Designing a small helical binder for rubrerythrin

The starting design was a 70-residue minibinder lying with its second and third helices against a largely helical face of rubrerythrin from Proteinivorax.

Target sequence: MNLKDCLKHFIHLELEAAKVYEKIAEHSEGEIAQVAKTFQNEEAVHAQRLEELLASKETISNQTVNEELLLLPRYGSELETSTKLDTRKQLFTFALQAEKDSILMYQEIANQLPESSALYQFFNDLIKEERDHMFFILKKLHELS

Starting binder sequence: MSYKEQLEELYKQLKKIYDDLKKKGGNPDLLEEIEIYMDALEIFKESDNPEKYVEIFKIIVKFIKKIARQ

Computed backbone of the complex, before any changes:
Amino acid sequence: MNLKDCLKHFIHLELEAAKVYEKIAEHSEGEIAQVAKTFQNEEAVHAQRLEELLASKETISNQTVNEELLLLPRYGSELETSTKLDTRKQLFTFALQAEKDSILMYQEIANQLPESSALYQFFNDLIKEERDHMFFILKKLHELS
Amino acid sequence: MSYKEQLEELYKQLKKIYDDLKKKGGNPDLLEEIEIYMDALEIFKESDNPEKYVEIFKIIVKFIKKIARQ
Repeated sequence: MNLKDCLKHFIHLELEAAKVYEKIAEHSEGEIAQVAKTFQNEEAVHAQRLEELLASKETISNQTVNEELLLLPRYGSELETSTKLDTRKQLFTFALQAEKDSILMYQEIANQLPESSALYQFFNDLIKEERDHMFFILKKLHELS
Repeated sequence: MSYKEQLEELYKQLKKIYDDLKKKGGNPDLLEEIEIYMDALEIFKESDNPEKYVEIFKIIVKFIKKIARQ
């Protein structure tokens, strides 16, 4: 799978994550609702940044990724069921899985790039933001258990 | 012991619990919860933020103690 195909998949996953955070906000109050709306907006920005990267012919056409990215279809296969989730615990569990999948996918691409490259920094920045989301969700999921 | 080594030890504990429960046909929801914490340990061991590391460690230790009482 080439980088262009990976980016299309990532865009889909980021938009699905935004939908999940929208539902979390709807099922929540106070801080949780506010943070969920913030995360919803950040996931939409991630999708836009990925769309802009996908539109950049020079950046994409000069990059190749190896066959290990063939695991990407295994990541995010559960996102098709996001519309059926209706409890906060179900939504938090799904969001946590989505953040994990995004981090792992972005790491697999970043690991194939020179650390000095702009493209490495692009994915590393996404990883850092998704890790912050995962941390918050993990804490809230622990509080619900 | 470094924070990375501490997370690796905690991962080994979770892995053992997971494997034992899976062999016994344990509760799928509990297995999923263990997988979540194992994944979190792998992801956060690459973080340079020791405050988040401590928070994750505490959460997982409490989880292990909780399931040990069942």

From the binder's second helix, Ile36 met target Leu96, Tyr37 met Leu138, and Asp39 formed a salt bridge with Lys100, while Ile43 and Phe44 rested against Arg131 and Met134. Phe44 also joined Lys52, Glu55 and Ile56, from the third helix, around target Phe135. Binder Lys52 paired with Asp132, and Ile59 and Lys62 lay near target His142. All structures and outcomes here were computed, and none was measured.

From what the model said, p.Lys52Gly likely diminished binding. The third-helix lysine had paired with target Asp132 and leaned on Phe135; with glycine, the binder could not be placed reliably. Glycine offers neither interaction and tends to loosen helices, and either effect may have mattered.

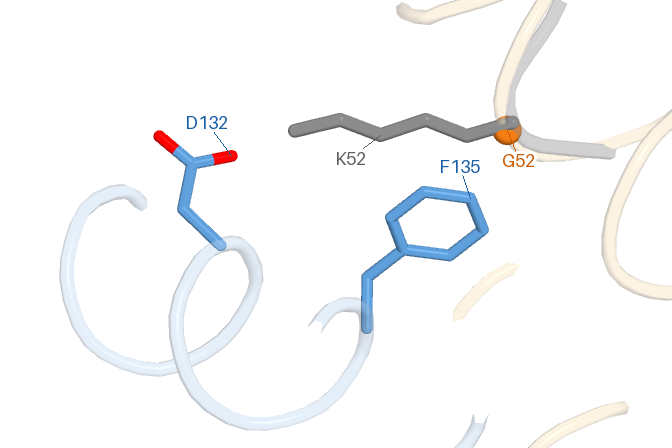
Binder p.Lys52Gly beside target Asp132 and Phe135, with the old side chain gray, the new residue orange and the target's residues blue. In every panel, a dashed line is a polar contact in that particular model; only those that persist from model to model count as bonds in the text.

In terms of predicted binding, p.Ser47Asn was neither a gain nor a loss relative to the starting design. Both small polar residues only grazed target Arg131 from this loop position, so little changed at the interface.

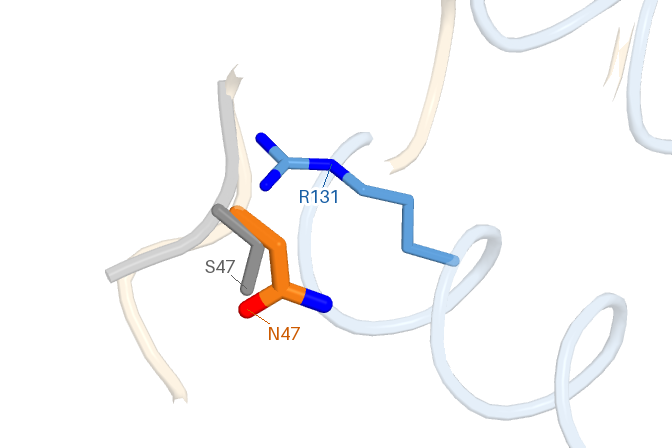
Binder p.Ser47Asn beside target Arg131.

The p.Lys52Arg variant was set against the starting design, and its modelled binding was about the same. Arginine kept the salt bridge to target Asp132 and the contact with Phe135, as one long, positive side chain replacing another might.

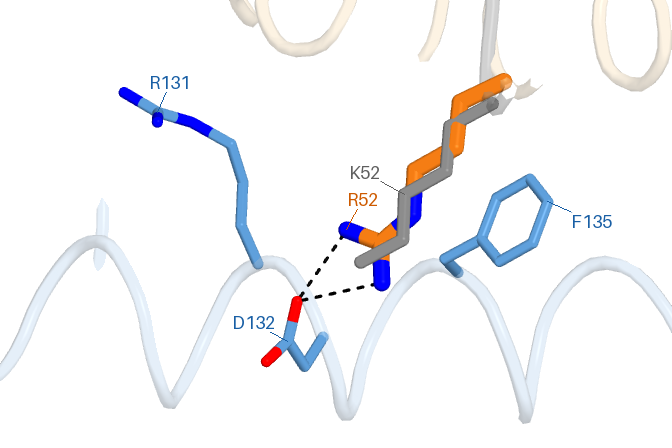
Binder p.Lys52Arg beside target Arg131, Asp132 and Phe135.

With p.Glu33His + p.Asp39Leu introduced, predicted affinity fell sharply. In the second helix, Glu33 had brushed target Ser145 and Asp39 had paired with Lys100; the variant had no dependable binding position. Leucine cannot form that salt bridge, but the two mutations were not tested separately, so neither could be blamed alone.

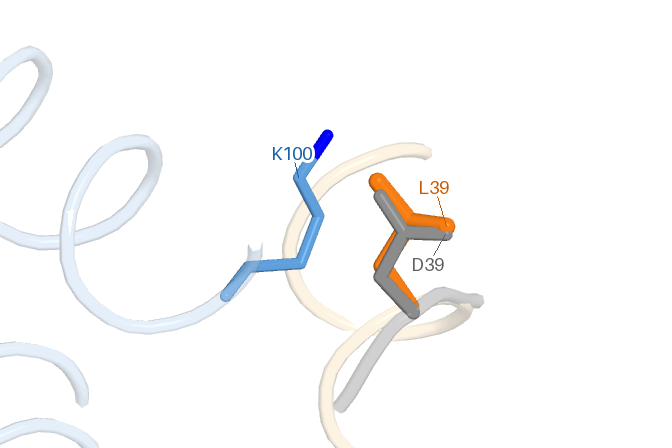
Binder p.Asp39Leu beside target Lys100.

When introduced into this binder, p.Glu32Tyr + p.Ala40Glu greatly impaired computed binding. The original second-helix residues had made only light contact, Glu32 with target Thr93 and Ala40 with Met134 and Leu138. Again no convincing complex emerged. A larger, charged residue at 40 may have suited those nonpolar neighbours poorly, though the tyrosine could also have contributed.

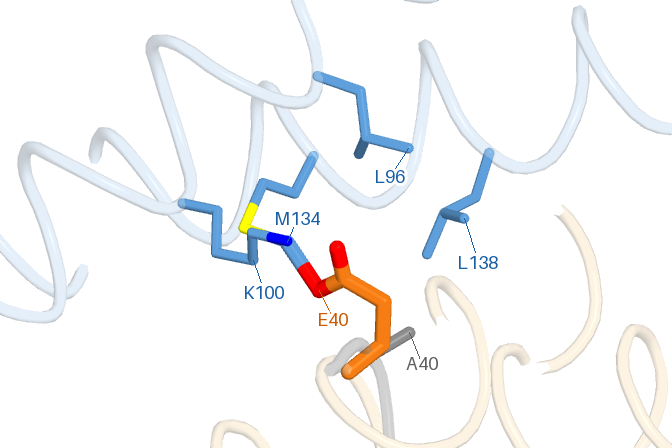
Binder p.Ala40Glu beside target Leu96, Lys100, Met134 and Leu138.

The model suggested that p.Glu55Val left binding essentially unchanged. Valine kept this third-helix position's contact with target Phe135 and also reached Lys139. The glutamate's charge was apparently dispensable, and the added contact brought no clear benefit.

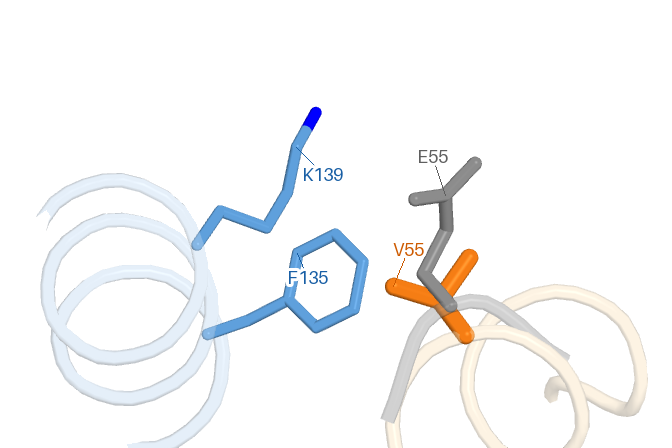
Binder p.Glu55Val beside target Phe135 and Lys139.

For predicted binding, p.Ile59Met was an improvement over the starting design. Isoleucine had rested against target Lys139 and His142. Methionine kept both and reached Leu138, while binder Tyr37 gained a hydrogen bond to His142. The longer, flexible, unbranched side chain probably fitted this stretch of target helix more closely. This became the best design so far, and Met59 was carried forward.

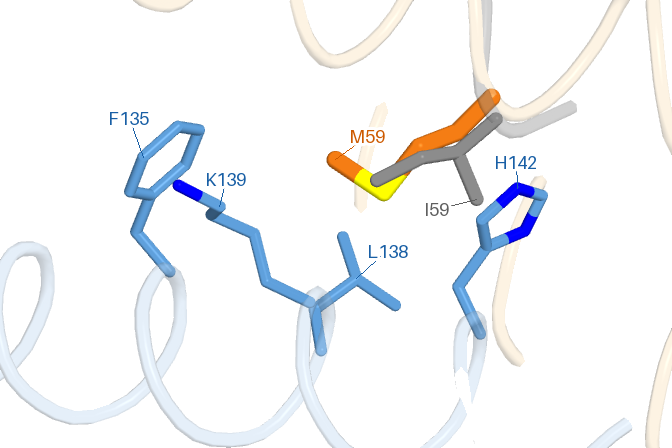
Binder p.Ile59Met beside target Phe135, Leu138, Lys139 and His142.

Compared with the best design so far, the p.Lys62Phe variant showed much the same modelled binding. Lysine and phenylalanine each lay against target His142 from the third helix, and exchanging a charge for an aromatic ring found no new partner.

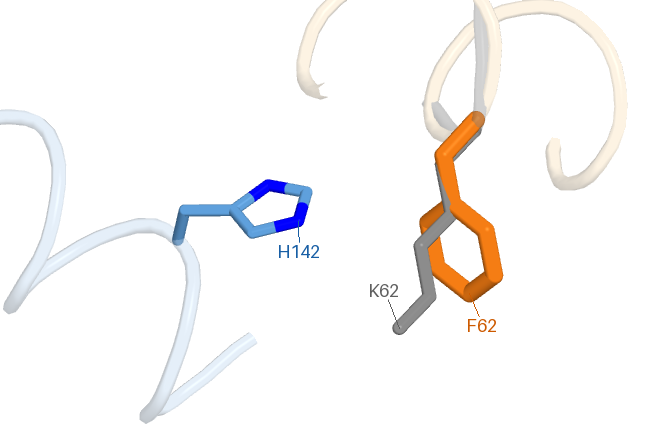
Binder p.Lys62Phe beside target His142.

With p.Tyr37His + p.Ile43Val introduced, predicted affinity rose. Histidine kept the hydrogen bond to target His142 but gave up the tyrosine's contact with Leu138. Valine stayed against Ile103, Arg131 and Met134 while withdrawing from Lys100. Elsewhere, binder Asp39 lost its salt bridge to Lys100, Glu33 gained one to Lys89, and Glu32 and Ile36 settled against Thr93. The smaller side chains may have let the second helix reseat itself, though neither could be credited alone. Both joined Met59 in the best design so far.

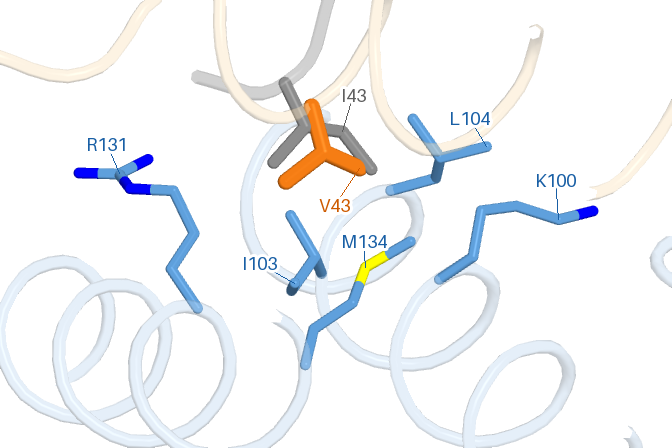
Binder p.Ile43Val beside target Lys100, Ile103, Leu104, Arg131 and Met134.

Introducing p.Phe44Tyr severely impaired computed binding. Phenylalanine had nestled among target Arg131, Met134 and Phe135. Tyrosine made hydrogen bonds to the backbone of Arg131 and Phe135 but lost Met134. Accommodating the hydroxyl probably displaced the ring, a reminder that new hydrogen bonds need not repay lost nonpolar contact.

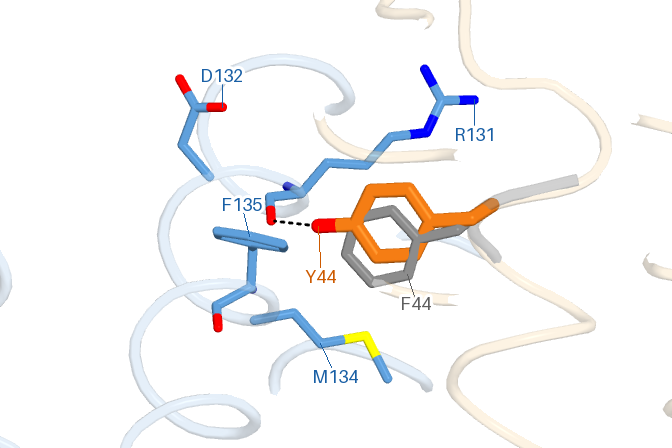
Binder p.Phe44Tyr beside target Arg131, Asp132, Met134 and Phe135.

According to the model, p.Phe44Val likely diminished binding a great deal. Valine held no lasting contact with the target, presumably being too short to reach the phenylalanine's partners. Binder Glu32 and Ile36 left Thr93, and Val43 left Ile103. New contacts, including a restored salt bridge from Asp39 to target Lys100, did not compensate.

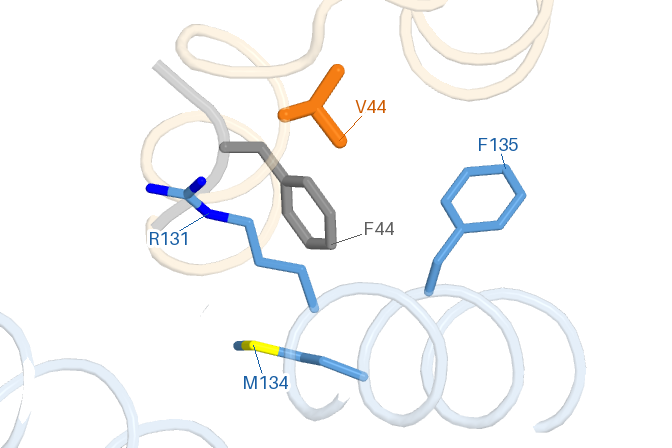
Binder p.Phe44Val beside target Arg131, Met134 and Phe135.

In predicted binding, p.Phe63Glu was a large step backward from the best design so far. This third-helix phenylalanine had only skimmed target His142, and glutamate made no persistent contact. So small a direct loss hardly explained the result. The ring may instead have supported the binder's own fold, since distant contacts with target Lys89, Thr93 and Phe135 also disappeared.

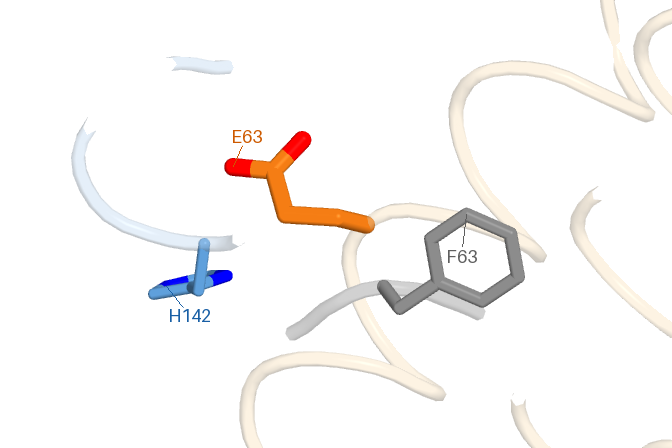
Binder p.Phe63Glu beside target His142.

Set against the best design so far, the p.Ile36Glu variant had far inferior modelled binding. Isoleucine had spanned target Thr93 and Leu96, whereas glutamate touched only Leu96. Binder Glu32 and Glu33 also lost Thr93 and Lys89, respectively. A charge probably sat poorly on this partly nonpolar patch.

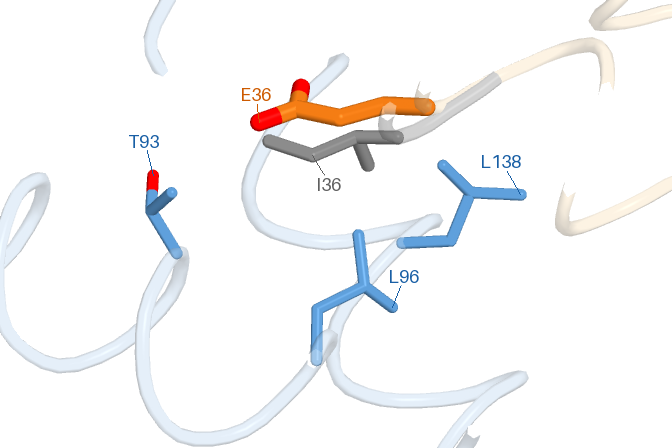
Binder p.Ile36Glu beside target Thr93, Leu96 and Leu138.

With p.Glu32Gln introduced, predicted affinity held roughly steady. The similarly shaped glutamine stayed against target Thr93, suggesting that this contact needed no charge. Binder Ile36 slipped off Leu96 at no evident cost.

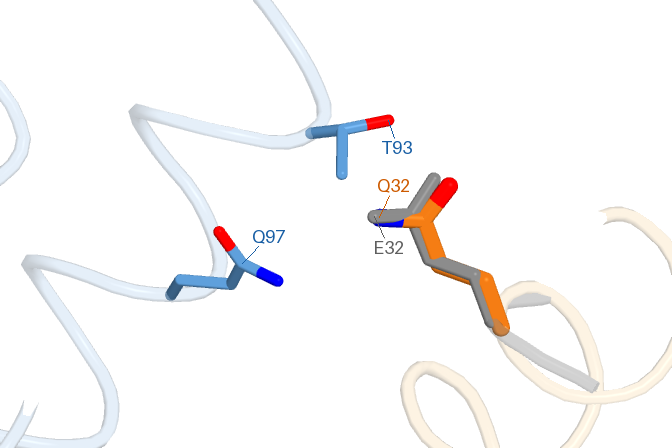
Binder p.Glu32Gln beside target Thr93 and Gln97.

When placed in this binder, p.Ile36Lys badly impaired computed binding. Lysine retained target Leu96 and made a hydrogen bond to Gln97, but lost Thr93, and binder Glu32 and Glu33 again lost their partners. Since both charges fared poorly, the position likely needed isoleucine's nonpolar character or branched shape.

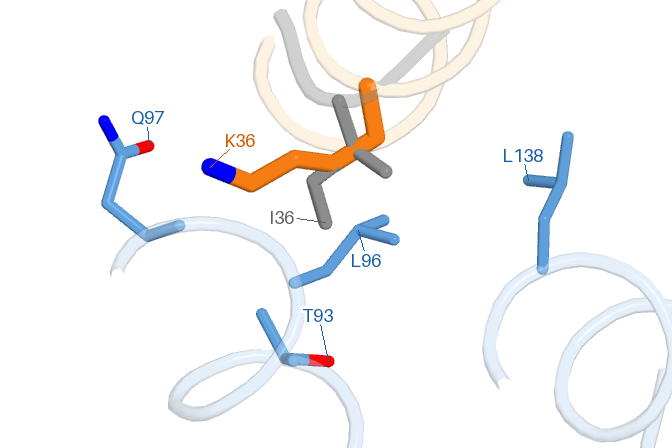
Binder p.Ile36Lys beside target Thr93, Leu96, Gln97 and Leu138.

From what the model said, p.Lys52Ile + p.Met59Thr likely weakened binding greatly. Isoleucine could not pair with target Asp132 and scarcely reached Phe135. Threonine kept Leu138 and His142 but lost Lys139. Shortening both side chains plausibly loosened the third helix's hold, although their shares could not be separated.

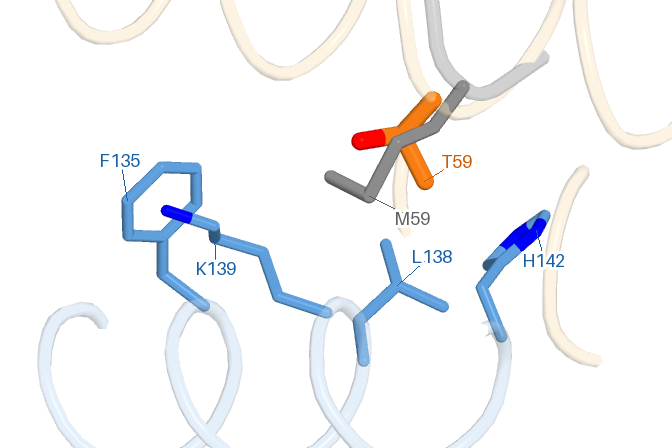
Binder p.Met59Thr beside target Phe135, Leu138, Lys139 and His142.

In terms of predicted binding, p.Phe44Arg was a major step backward. The phenylalanine's contacts with target Arg131, Met134 and Phe135 gave way to an uncertain placement of the whole binder. A positive charge was probably unwelcome in a largely nonpolar site bordered by another arginine.

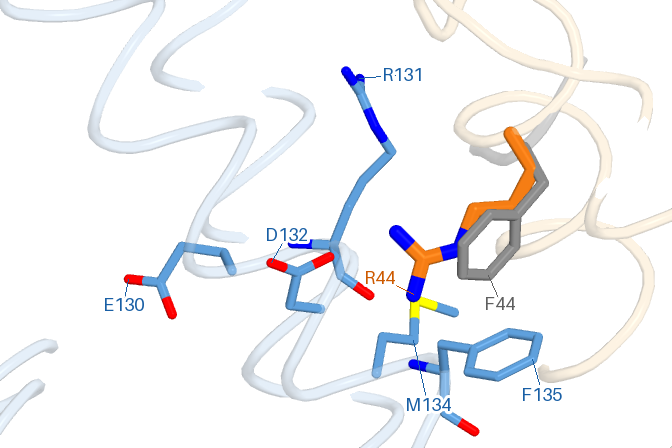
Binder p.Phe44Arg, laid onto the earlier design's pose, beside target Glu130, Arg131, Asp132, Met134 and Phe135.

The p.Phe44Leu variant was compared with the best design so far, and its modelled binding was about equal. Leucine kept only target Phe135, and the surroundings adjusted: binder Val43 replaced Lys52 and Glu55 against that ring, while Tyr53 met Arg131 and made a hydrogen bond to Asp132. An aromatic ring was thus apparently unnecessary, provided the side chain was nonpolar and long enough. Phe44 was retained.

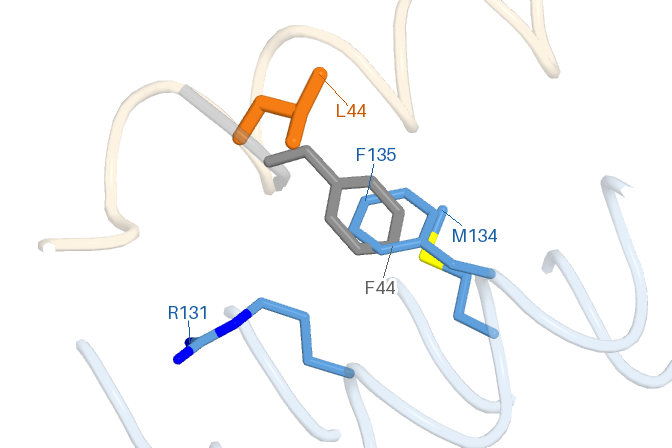
Binder p.Phe44Leu beside target Arg131, Met134 and Phe135.

With p.Lys52Gln introduced, predicted affinity rose. Glutamine stayed against target Phe135 and replaced the salt bridge to Asp132 with a hydrogen bond. Binder Asp48 gained a salt bridge to Lys128, while Ile36 lost Leu96. Like lysine and arginine, and unlike glycine or isoleucine, glutamine could serve both Asp132 and Phe135; its neutrality may have been an advantage near target Lys128 and Arg131. The mutation was kept.

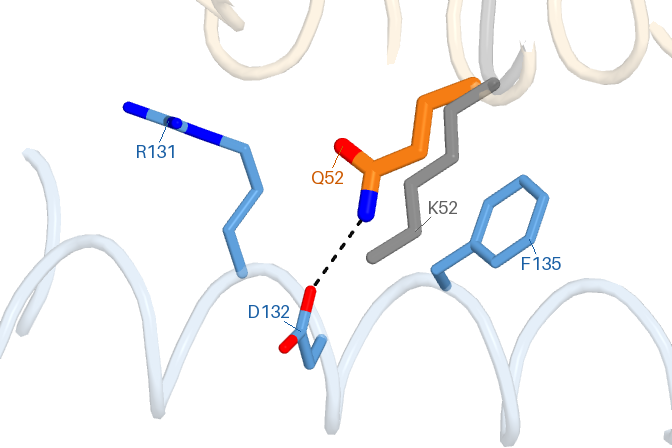
Binder p.Lys52Gln beside target Arg131, Asp132 and Phe135.

The best design overall carried p.Tyr37His + p.Ile43Val + p.Lys52Gln + p.Ile59Met. It was predicted to bind far better than the starting design, and its interface was modelled with confidence.

Final binder sequence: MSYKEQLEELYKQLKKIYDDLKKKGGNPDLLEEIEIHMDALEVFKESDNPEQYVEIFKMIVKFIKKIARQ

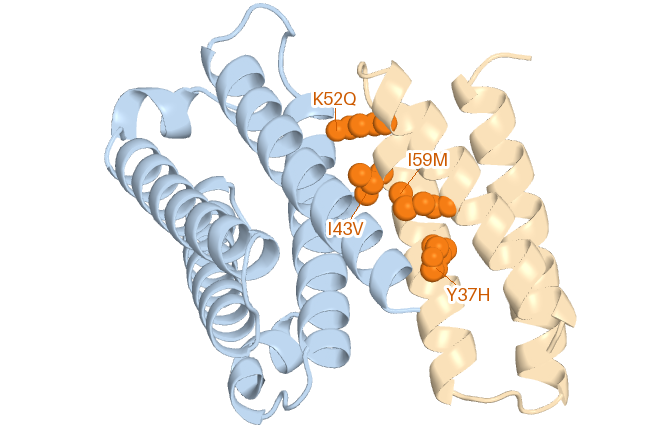
The whole final complex, with the target pale blue, the binder pale orange and the side chains that differ from the start as orange spheres.

For this target, the predictions favored a nonpolar centre around target Met134 and Phe135, supplied by phenylalanine or leucine at binder position 44, with Val43 and Ile56 alongside. They favored isoleucine at 36 against target Thr93, and a long, flexible methionine at 59 across Leu138, Lys139 and His142. Position 52 did best with a polar side chain reaching both Asp132 and Phe135, preferably glutamine. His37, favored together with Val43, provided a hydrogen bond to target His142, and binder Glu33 and Asp48 met Lys89 and Lys128 at the edges.

Binder positions 32, 47, 55 and 62 tolerated the single mutations tried. The predictions argued against charge at 36, against a short, hydroxyl-bearing or positive side chain at 44, against glycine at 52, and against replacing Phe63 with an acid, even though it scarcely met the target.